# Mutating a minibinder against a tRNA methyltransferase

The target was tRNA (guanine-N(1)-)-methyltransferase from the FCB group, an enzyme that methylates a guanine in tRNA. Its binding site comprised an exposed β-strand edge and the helices beside it.

Target sequence: MRIDILTAFPGVFAGPFGESIVGRACRRDLVDVFVHDLRAFTTDRHKTVDDYAYGGSPGMVLKAEPVFRGVRHLRRQVDASSRASRADQADQVDTSSRTDRSRTVLLSAGGRPFVQDTARSFAELDQLVLICGHYKGVDERVATGLGAEEYSVGDFVVTGGEIPAMMIADAVIRLLPGVLGEMASAVTDSHYEGLLGNAVYTRPENYQEWRVPEVLLSGHHGRIERWERQDALKKTYQHRPELLETVELTGEDLTYLRTLQRNENG

Starting 79-residue binder: MRDEVTDASVTAKIKKEDEFVFLQVTVRIKFGDDTFSFTLRLAVNEEVDIEEIENNDEYVEYGLKLGNEILERYLKALE

Co-folded model of the target and the binder:
């Protein structure tokens, strides 16, 4: 998989973001990260990527043209590679069929929420293109004319799309096979990630009179798994009860949830 | 434990693709047969000095210096 980031601030990706992903990807050759300076796609001598907004609003807006030229360039490079590969396989048995293996994303506070299911779908791609807005915003024609999918990482505004792009790239990279474990995308479906995580503990057993639950110290694998499941259900019920509407629940899970409901009313 | 680093390298070159010219700086870190790569594709001024840009060791030297600084940070992060 490759991740292509289009940004007016390419240097910000080399620091803490690059250091974080190198430590996670160190076990497998599963991802290549490319950070493209939008100024390389300008048409003027001053390499201008922003301008004043029409309508007189304060602040600068990221221009459409450098973004269009950059995205179309990346698509042309991928299309040329795919066409050459298909030509080589024209007289061979086709063992794979790929349609829409590349997606283009614009980071926008008004975009669709980026959630774990989105990250899983992106991890299946050959290419993910991330467009980093900056300044006051991005010319609307990037979304409407280029067909970039708009995503948000939360109901808050940040200075640019660079941090959101780092969050999305990080969430996708950790789901690639071999980065966290070879089972991440091949075996796991969404029902384990449909709950909030259970509590975890490490040494010491007693910290300032707060003790690790005895079941976790027992070595009894079946009791530990049941406790972990019930703790995840409890946390989900308390903090994100809407997630329980879509997760697959067993009869044992439902019995436990009913006890939580009775205690709340009692 | 994490796998040990077995090789690390930086490349820097002027690259022309379509009508665009880049200073391409790539940091590579190997863990046995596995490779991590991180690439910056920076804008350069091609309009005035295309032949000078292609033969100008100053751009490549700058790219190698930048890439080596990045590599040092990544190797330290892996300690």
């Amino acid at each position: 998989m490759r991740i292509d980031i289009l940004t007016a601030f390419p240097g910000v990706f080399a620091g803490p973001f690059g250091e974080s992903i190198v430590g996670r990807a160190c076990r497998r050759d599963l991802v290549d990260v490319f950070v493209h300076d939008l100024r390389a796609f300008t048409t003027d001598r001053h390499k201008t990527v922003d301008d004043y907004a029409y309508g007189g609003s304060p602040g600068m807006v990221l221009k459409a043209e450098p973004v269009f030229r950059g995205v179309r360039h990346l698509r042309r490079q991928v299309d040329a590679s795919s066409r050459a590969s298909r030509a080589d396989q024209a007289d061979q048995v086709d063992t794979s069929s790929r349609t829409d293996r590349s997606r283009t994303v614009l980071l926008s506070a008004g975009g669709r929420p980026f959630v774990q299911d989105t990250a899983r779908s992106f991890a299946e791609l050959d290419q993910l293109v991330l467009i980093c807005g900056h300044y006051k915003g991005v010319d609307e024609r990037v979304a409407t004319g280029l067909g970039a999918e708009e995503y948000s990482v939360g109901d808050f505004v940040v200075t640019g799309g660079e941090i959101p792009a780092m969050m999305i790239a990080d969430a996708v990279i950790r789901l690639l096979p071999g980065v966290l474990g070879e089972m991440a995308s091949a075996v796991t479906d969404s029902h384990y990630e449909g709950l909030l995580g259970n509590a975890v503990y490490t040494r010491p057993e007693n910290y300032q009179e707060w003790r690790v639950p005895e079941v976790l110290l027992s070595g009894h694998h079946g009791r530990i798994e049941r406790w972990e499941r019930q703790d995840a259900l409890k946390k989900t019920y308390q903090h994100r009860p809407e997630l329980l509407e879509t997760v697959e629940l067993t009869g044992e899970d439902l019995t436990y949830l009913r006890t939580l409901q009775r205690n709340e009313n009692g | 434990m994490r796998d040990e680093v077995t090789d690390a390298s930086v490349t820097a070159k002027i690259k022309k693709e379509d009508e665009f010219v880049f200073l391409q700086v790539t940091v590579r870190i190997k863990f046995g047969d596995d490779t991590f790569s991180f690439t910056l594709r920076l804008a350069v001024n091609e309009e005035v000095d295309i032949e000078e840009i292609e033969n100008n060791d100053e751009y490549v030297e700058y790219g190698l210096k930048l890439g080596n600084e990045i590599l040092e940070r990544y190797l330290k992060a892996l300690e």

The binder's third strand paired with the target strand spanning L30 to D37, while its second helix lay against target A14 to V22. Each mutant was made from the best design so far, called the template, and compared with it. All structures and outcomes were computed predictions, untested by experiment.

## F20H+L40Y

F20H+L40Y was predicted to be unfavorable for binding. On the binder's second strand, H20 gained a hydrogen bond to the target A40 backbone but lost phenylalanine's contact with target R69. On the third, Y40 reached beyond target V35 to P10, F13 and A14, while binder F38 and Y74 lost contacts with A14. Crowding may have contributed, but neither mutation was tested alone.

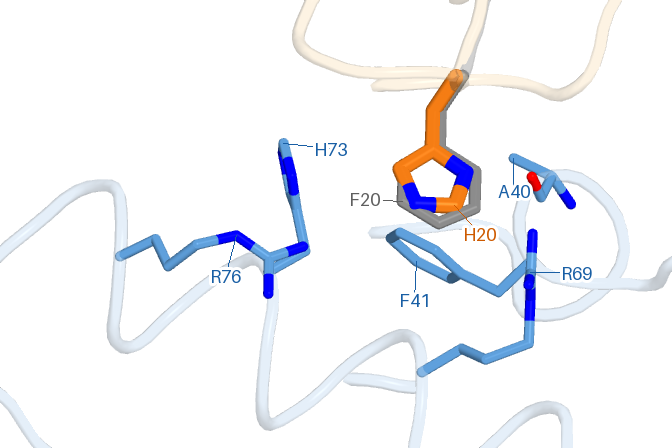
F20H near target A40, F41, R69 and H73, with the old side chain gray, the new one orange and target residues blue. The close-ups each come from a single predicted structure, whose polar contacts are dashed; the text follows the consensus of the predictions, so the two can differ.

## L40E

The L40E mutant's predicted affinity decreased. Leucine had rested against target V35, whereas glutamate touched P10 instead, and binder F31 and F36 lost helix contacts. A carboxylate probably suited this nonpolar patch poorly.

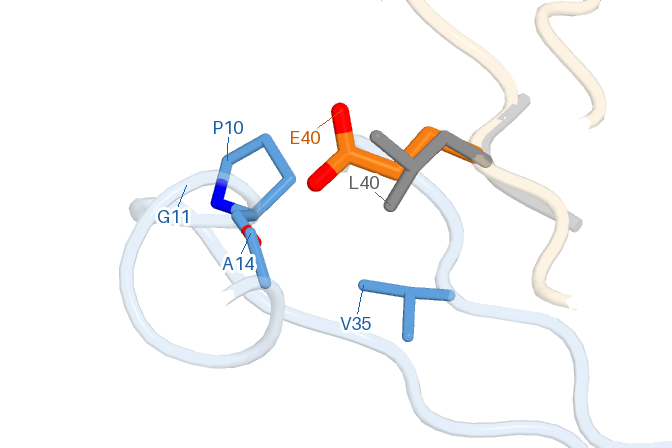
L40E with target P10, G11, A14 and V35.

## I29E

With I29E, the binder likely ranked far below the template. This second-strand isoleucine had only grazed target V22, so its contacts did not explain the result. The mutant could not be placed reliably on the target; perhaps the charge disturbed the binder's own core.

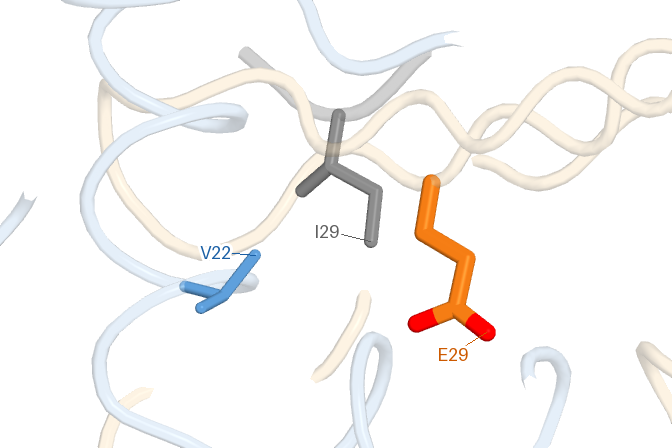
I29E with target V22.

## D33E+T39S

D33E+T39S was predicted to favor binding, and became the template. Binder loop position 33 had no persistent target contact before or after. Serine kept threonine's backbone hydrogen bonds to target V33 and V35 and its contact with F34. Binder R41 gained contact with F34, while binder S37 lost hydrogen bonds to target D32 and V33. These shifts did not clearly explain the gain, and neither mutation could be credited alone.

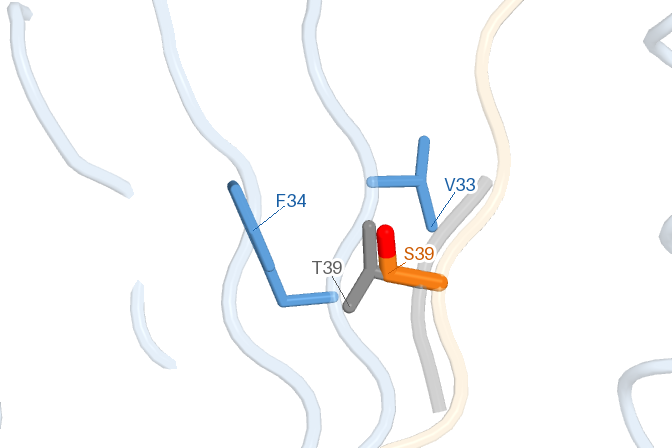
T39S with target V33 and F34.

## T35A+L40E

Predicted affinity fell sharply with T35A+L40E. Binder T35, early in the pairing strand, had brushed target R28 and D29, and L40 had covered target V35. No dependable bound arrangement emerged, so new contacts could not be read.

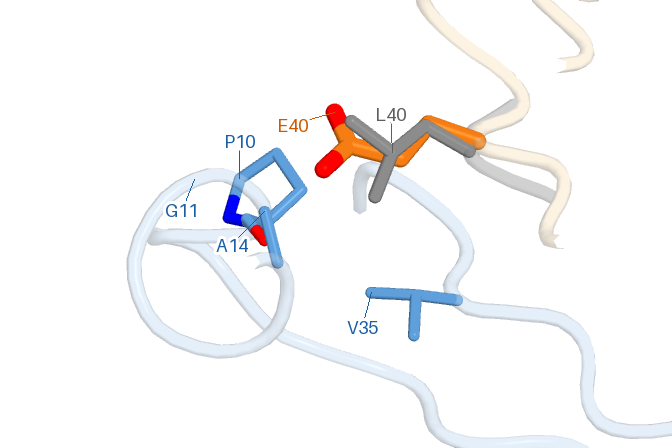
L40E, paired with T35A, near target P10, G11, A14 and V35.

## A43L+R73Q

A43L+R73Q likely placed the binder far below the template. In the loop after the pairing strand, L43 reached target K47 but lost alanine's backbone hydrogen bond to target D37. On the second helix, glutamine gave up arginine's salt bridge to target E19. Either loss could have mattered.

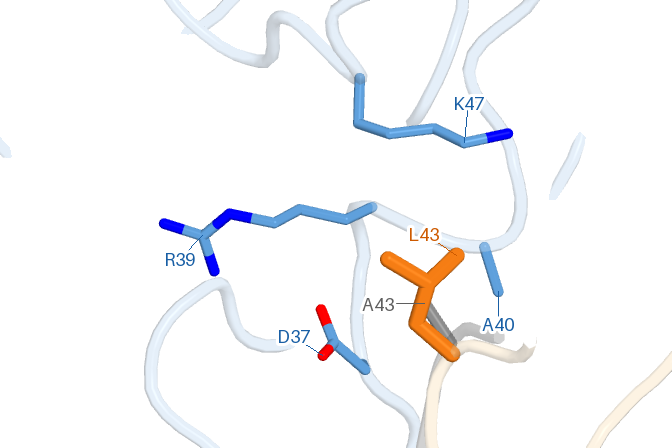
A43L with target D37, R39, A40 and K47.

## T35A

T35A alone was unfavorable for predicted binding. Slight contact with target R28 and D29 gave way to slight contact with L30. Binder S37 regained its hydrogen bonds, but binder R73 lost its salt bridge and Y74 its hydrogen bond to the target A14 backbone. Threonine favors strands more than alanine does, so it may have steadied the pairing edge.

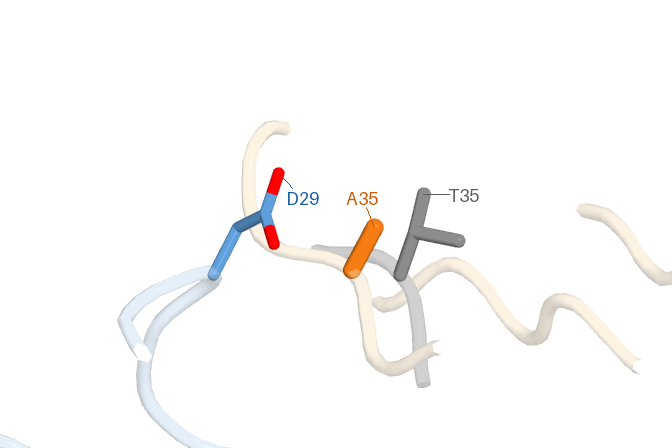
T35A with target D29.

## Y74F

The Y74F mutant's computed affinity dropped. The ring, on the binder's second helix, still lay against target G18, E19 and V22, but without its hydroxyl it lost the hydrogen bond and packing with target A14. Binder R73's salt bridge also disappeared. The hydroxyl probably helped anchor the helix in this template.

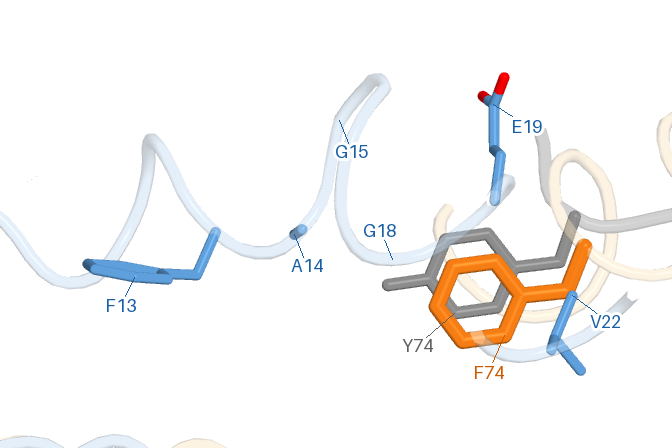
Y74F with target F13, A14, G15, G18, E19 and V22.

## L40E on the D33E+T39S template

With L40E, the binder likely ranked far below this template. Glutamate again traded target V35 for P10. Binder R41 lost its hydrogen bond to target H36 and approached the similarly charged target R2, while binder A43 lost its bond to target D37. The misplaced charge seemed to unsettle this end of the strand.

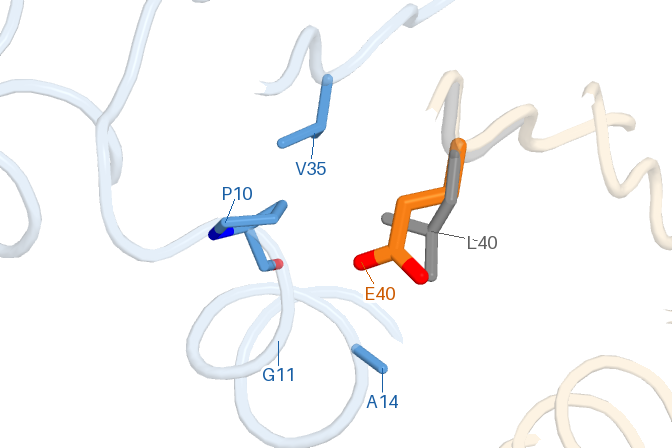
L40E with target P10, G11, A14 and V35.

## F38Y

F38Y was predicted to be unfavorable for binding. In the middle of the pairing strand, phenylalanine had nestled among target F13, A14, F17, V33 and V35. Tyrosine replaced the packing against F13 and A14 with hydrogen bonds to their backbone. These probably did not repay the cost of burying a hydroxyl.

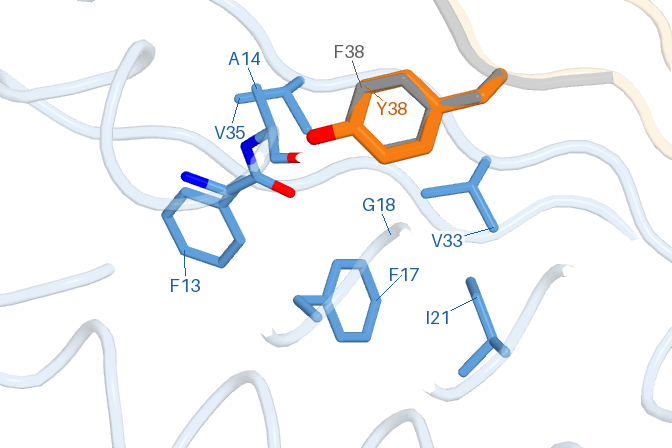
F38Y with target F13, A14, F17, V33 and V35.

## F38L+A77Y

Modelled affinity decreased with F38L+A77Y. Leucine kept contact only with target V33, suggesting an underfilled pocket. On the second helix, alanine had sat against target E19, whereas tyrosine merely skimmed E19, V22 and G23. Their separate effects were unresolved.

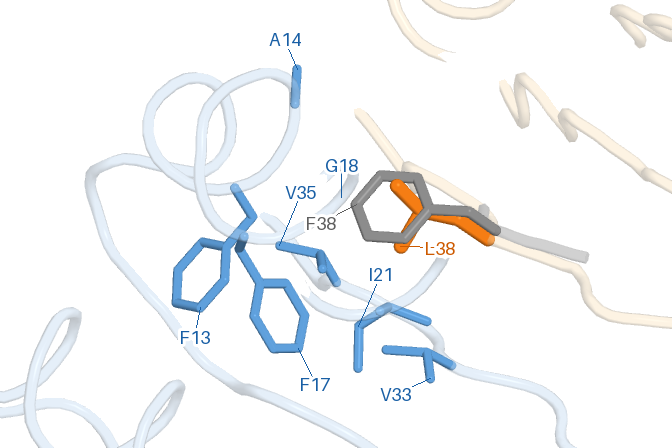
F38L with target F13, A14, F17, V33 and V35.

## M1Q+F36D

M1Q+F36D likely put the binder far below the template. Its first residue made no lasting target contact in either form. On the pairing strand, F36 had covered target I21 and V22, while aspartate touched only C26. Swapping a ring for a charge beside nonpolar residues was the likelier cause, though it was not isolated.

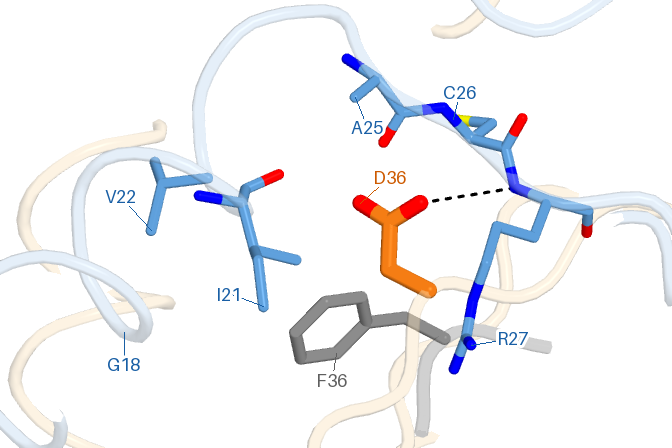
F36D with target I21, V22, A25 and C26.

## F38W

F38W was strongly unfavorable for predicted binding. Tryptophan kept most of phenylalanine's partners but lost target F17. Binder R41 and A43 lost hydrogen bonds to target H36 and D37, and binder R73 lost its salt bridge. The larger ring may have pushed the surfaces apart.

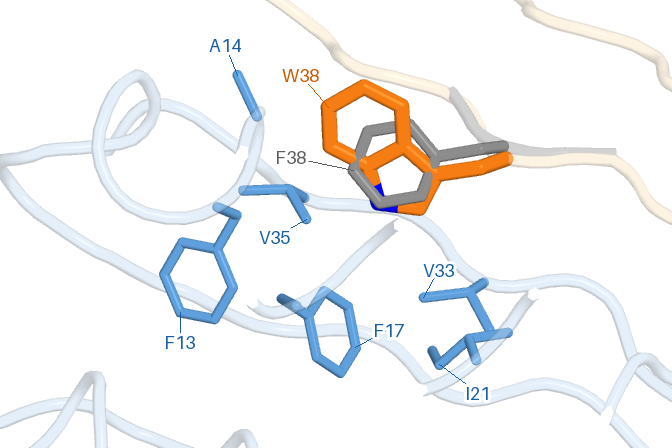
F38W with target F13, A14, F17, V33 and V35.

## D34G

The D34G mutant's predicted affinity increased, and it became the template. At the start of the pairing strand, aspartate had grazed target C26 and R27; glycine lightly touched C26, R28, D29 and V179. Binder T35 gained a backbone hydrogen bond to target D29 and contact with L30, and binder I29 met target C26, although binder Y74 lost its hydrogen bond to target A14. Glycine's flexibility plausibly let the pairing extend.

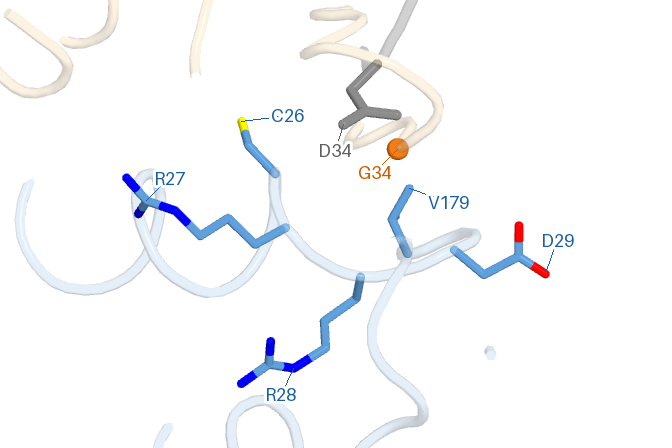
D34G with target C26, R27, R28, D29 and V179.

## Y74F on the D33E+D34G+T39S template

With Y74F, the binder likely ranked alongside the template, which was kept. Both rings lay against target G18, E19 and V22. Unlike before, tyrosine had no hydrogen bond to lose, which may explain why its hydroxyl was now dispensable.

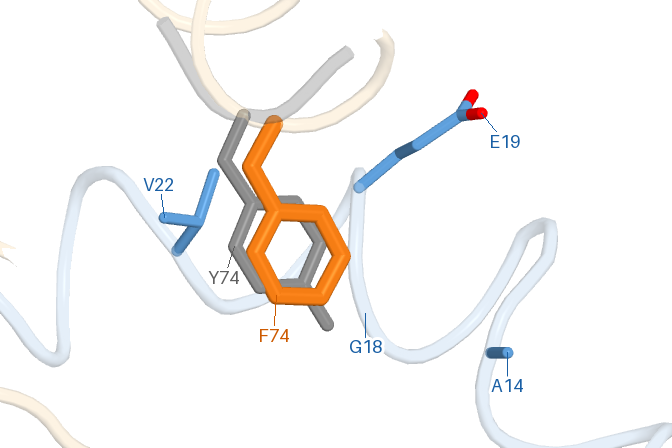
Y74F with target A14, G18, E19 and V22.

## D18E+Y74F

D18E+Y74F was predicted to be neutral for binding, so the template stayed. In the loop between the binder's first two strands, glutamate preserved aspartate's hydrogen bond to target H73 and salt bridge to target R76. Binder F74 lost contact with target E19 but retained G18 and V22.

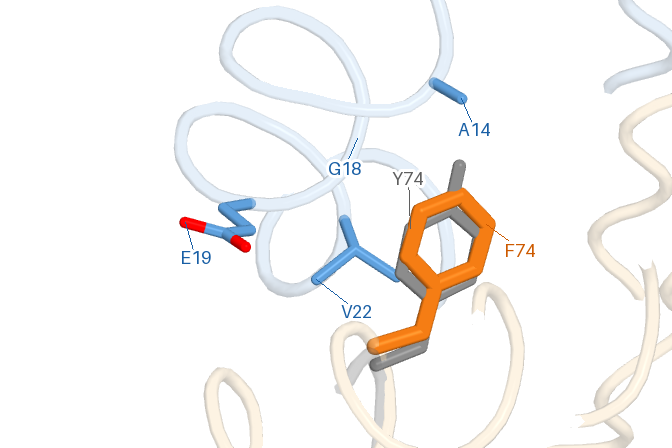
Y74F, paired with D18E, near target A14, G18, E19 and V22.

## The best design

The best design carried D33E+D34G+T39S. It was predicted to bind far better than the starting binder, with a confidently modelled interface.

Final sequence: MRDEVTDASVTAKIKKEDEFVFLQVTVRIKFGEGTFSFSLRLAVNEEVDIEEIENNDEYVEYGLKLGNEILERYLKALE

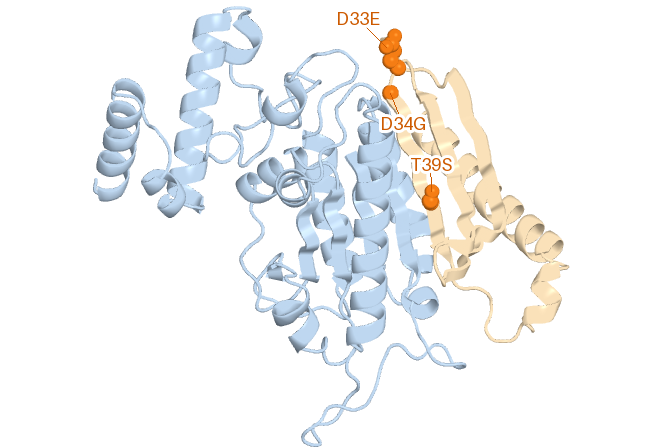
The final complex, with the target pale blue, the binder pale orange and side chains differing from the start as orange spheres.

## What this target wants from a binder

The predictions favored a binder strand hydrogen-bonded along the target backbone from D29 to D37. Glycine at binder position 34 accompanied the extended pairing, threonine was preferred to alanine at 35, and serine served at 39.

Nonpolar side chains carried the middle of the interface. Phenylalanine suited binder position 38 better than tyrosine or tryptophan, and probably leucine. Binder F36 covered target I21 and V22, L40 met target V35, and I29 was worth keeping despite its modest contact. At binder position 74, either aromatic ring tested served the best template, with tyrosine preferred where it bonded to target A14.

At the rim, either acid at binder position 18 paired with target R76. Binder F20, A43 and R73 were changed only in double mutants with lower predicted affinity, so retaining them was the cautious choice. The predictions argued most clearly against acids at binder positions 29, 40 and probably 36, and against extra bulk at 38.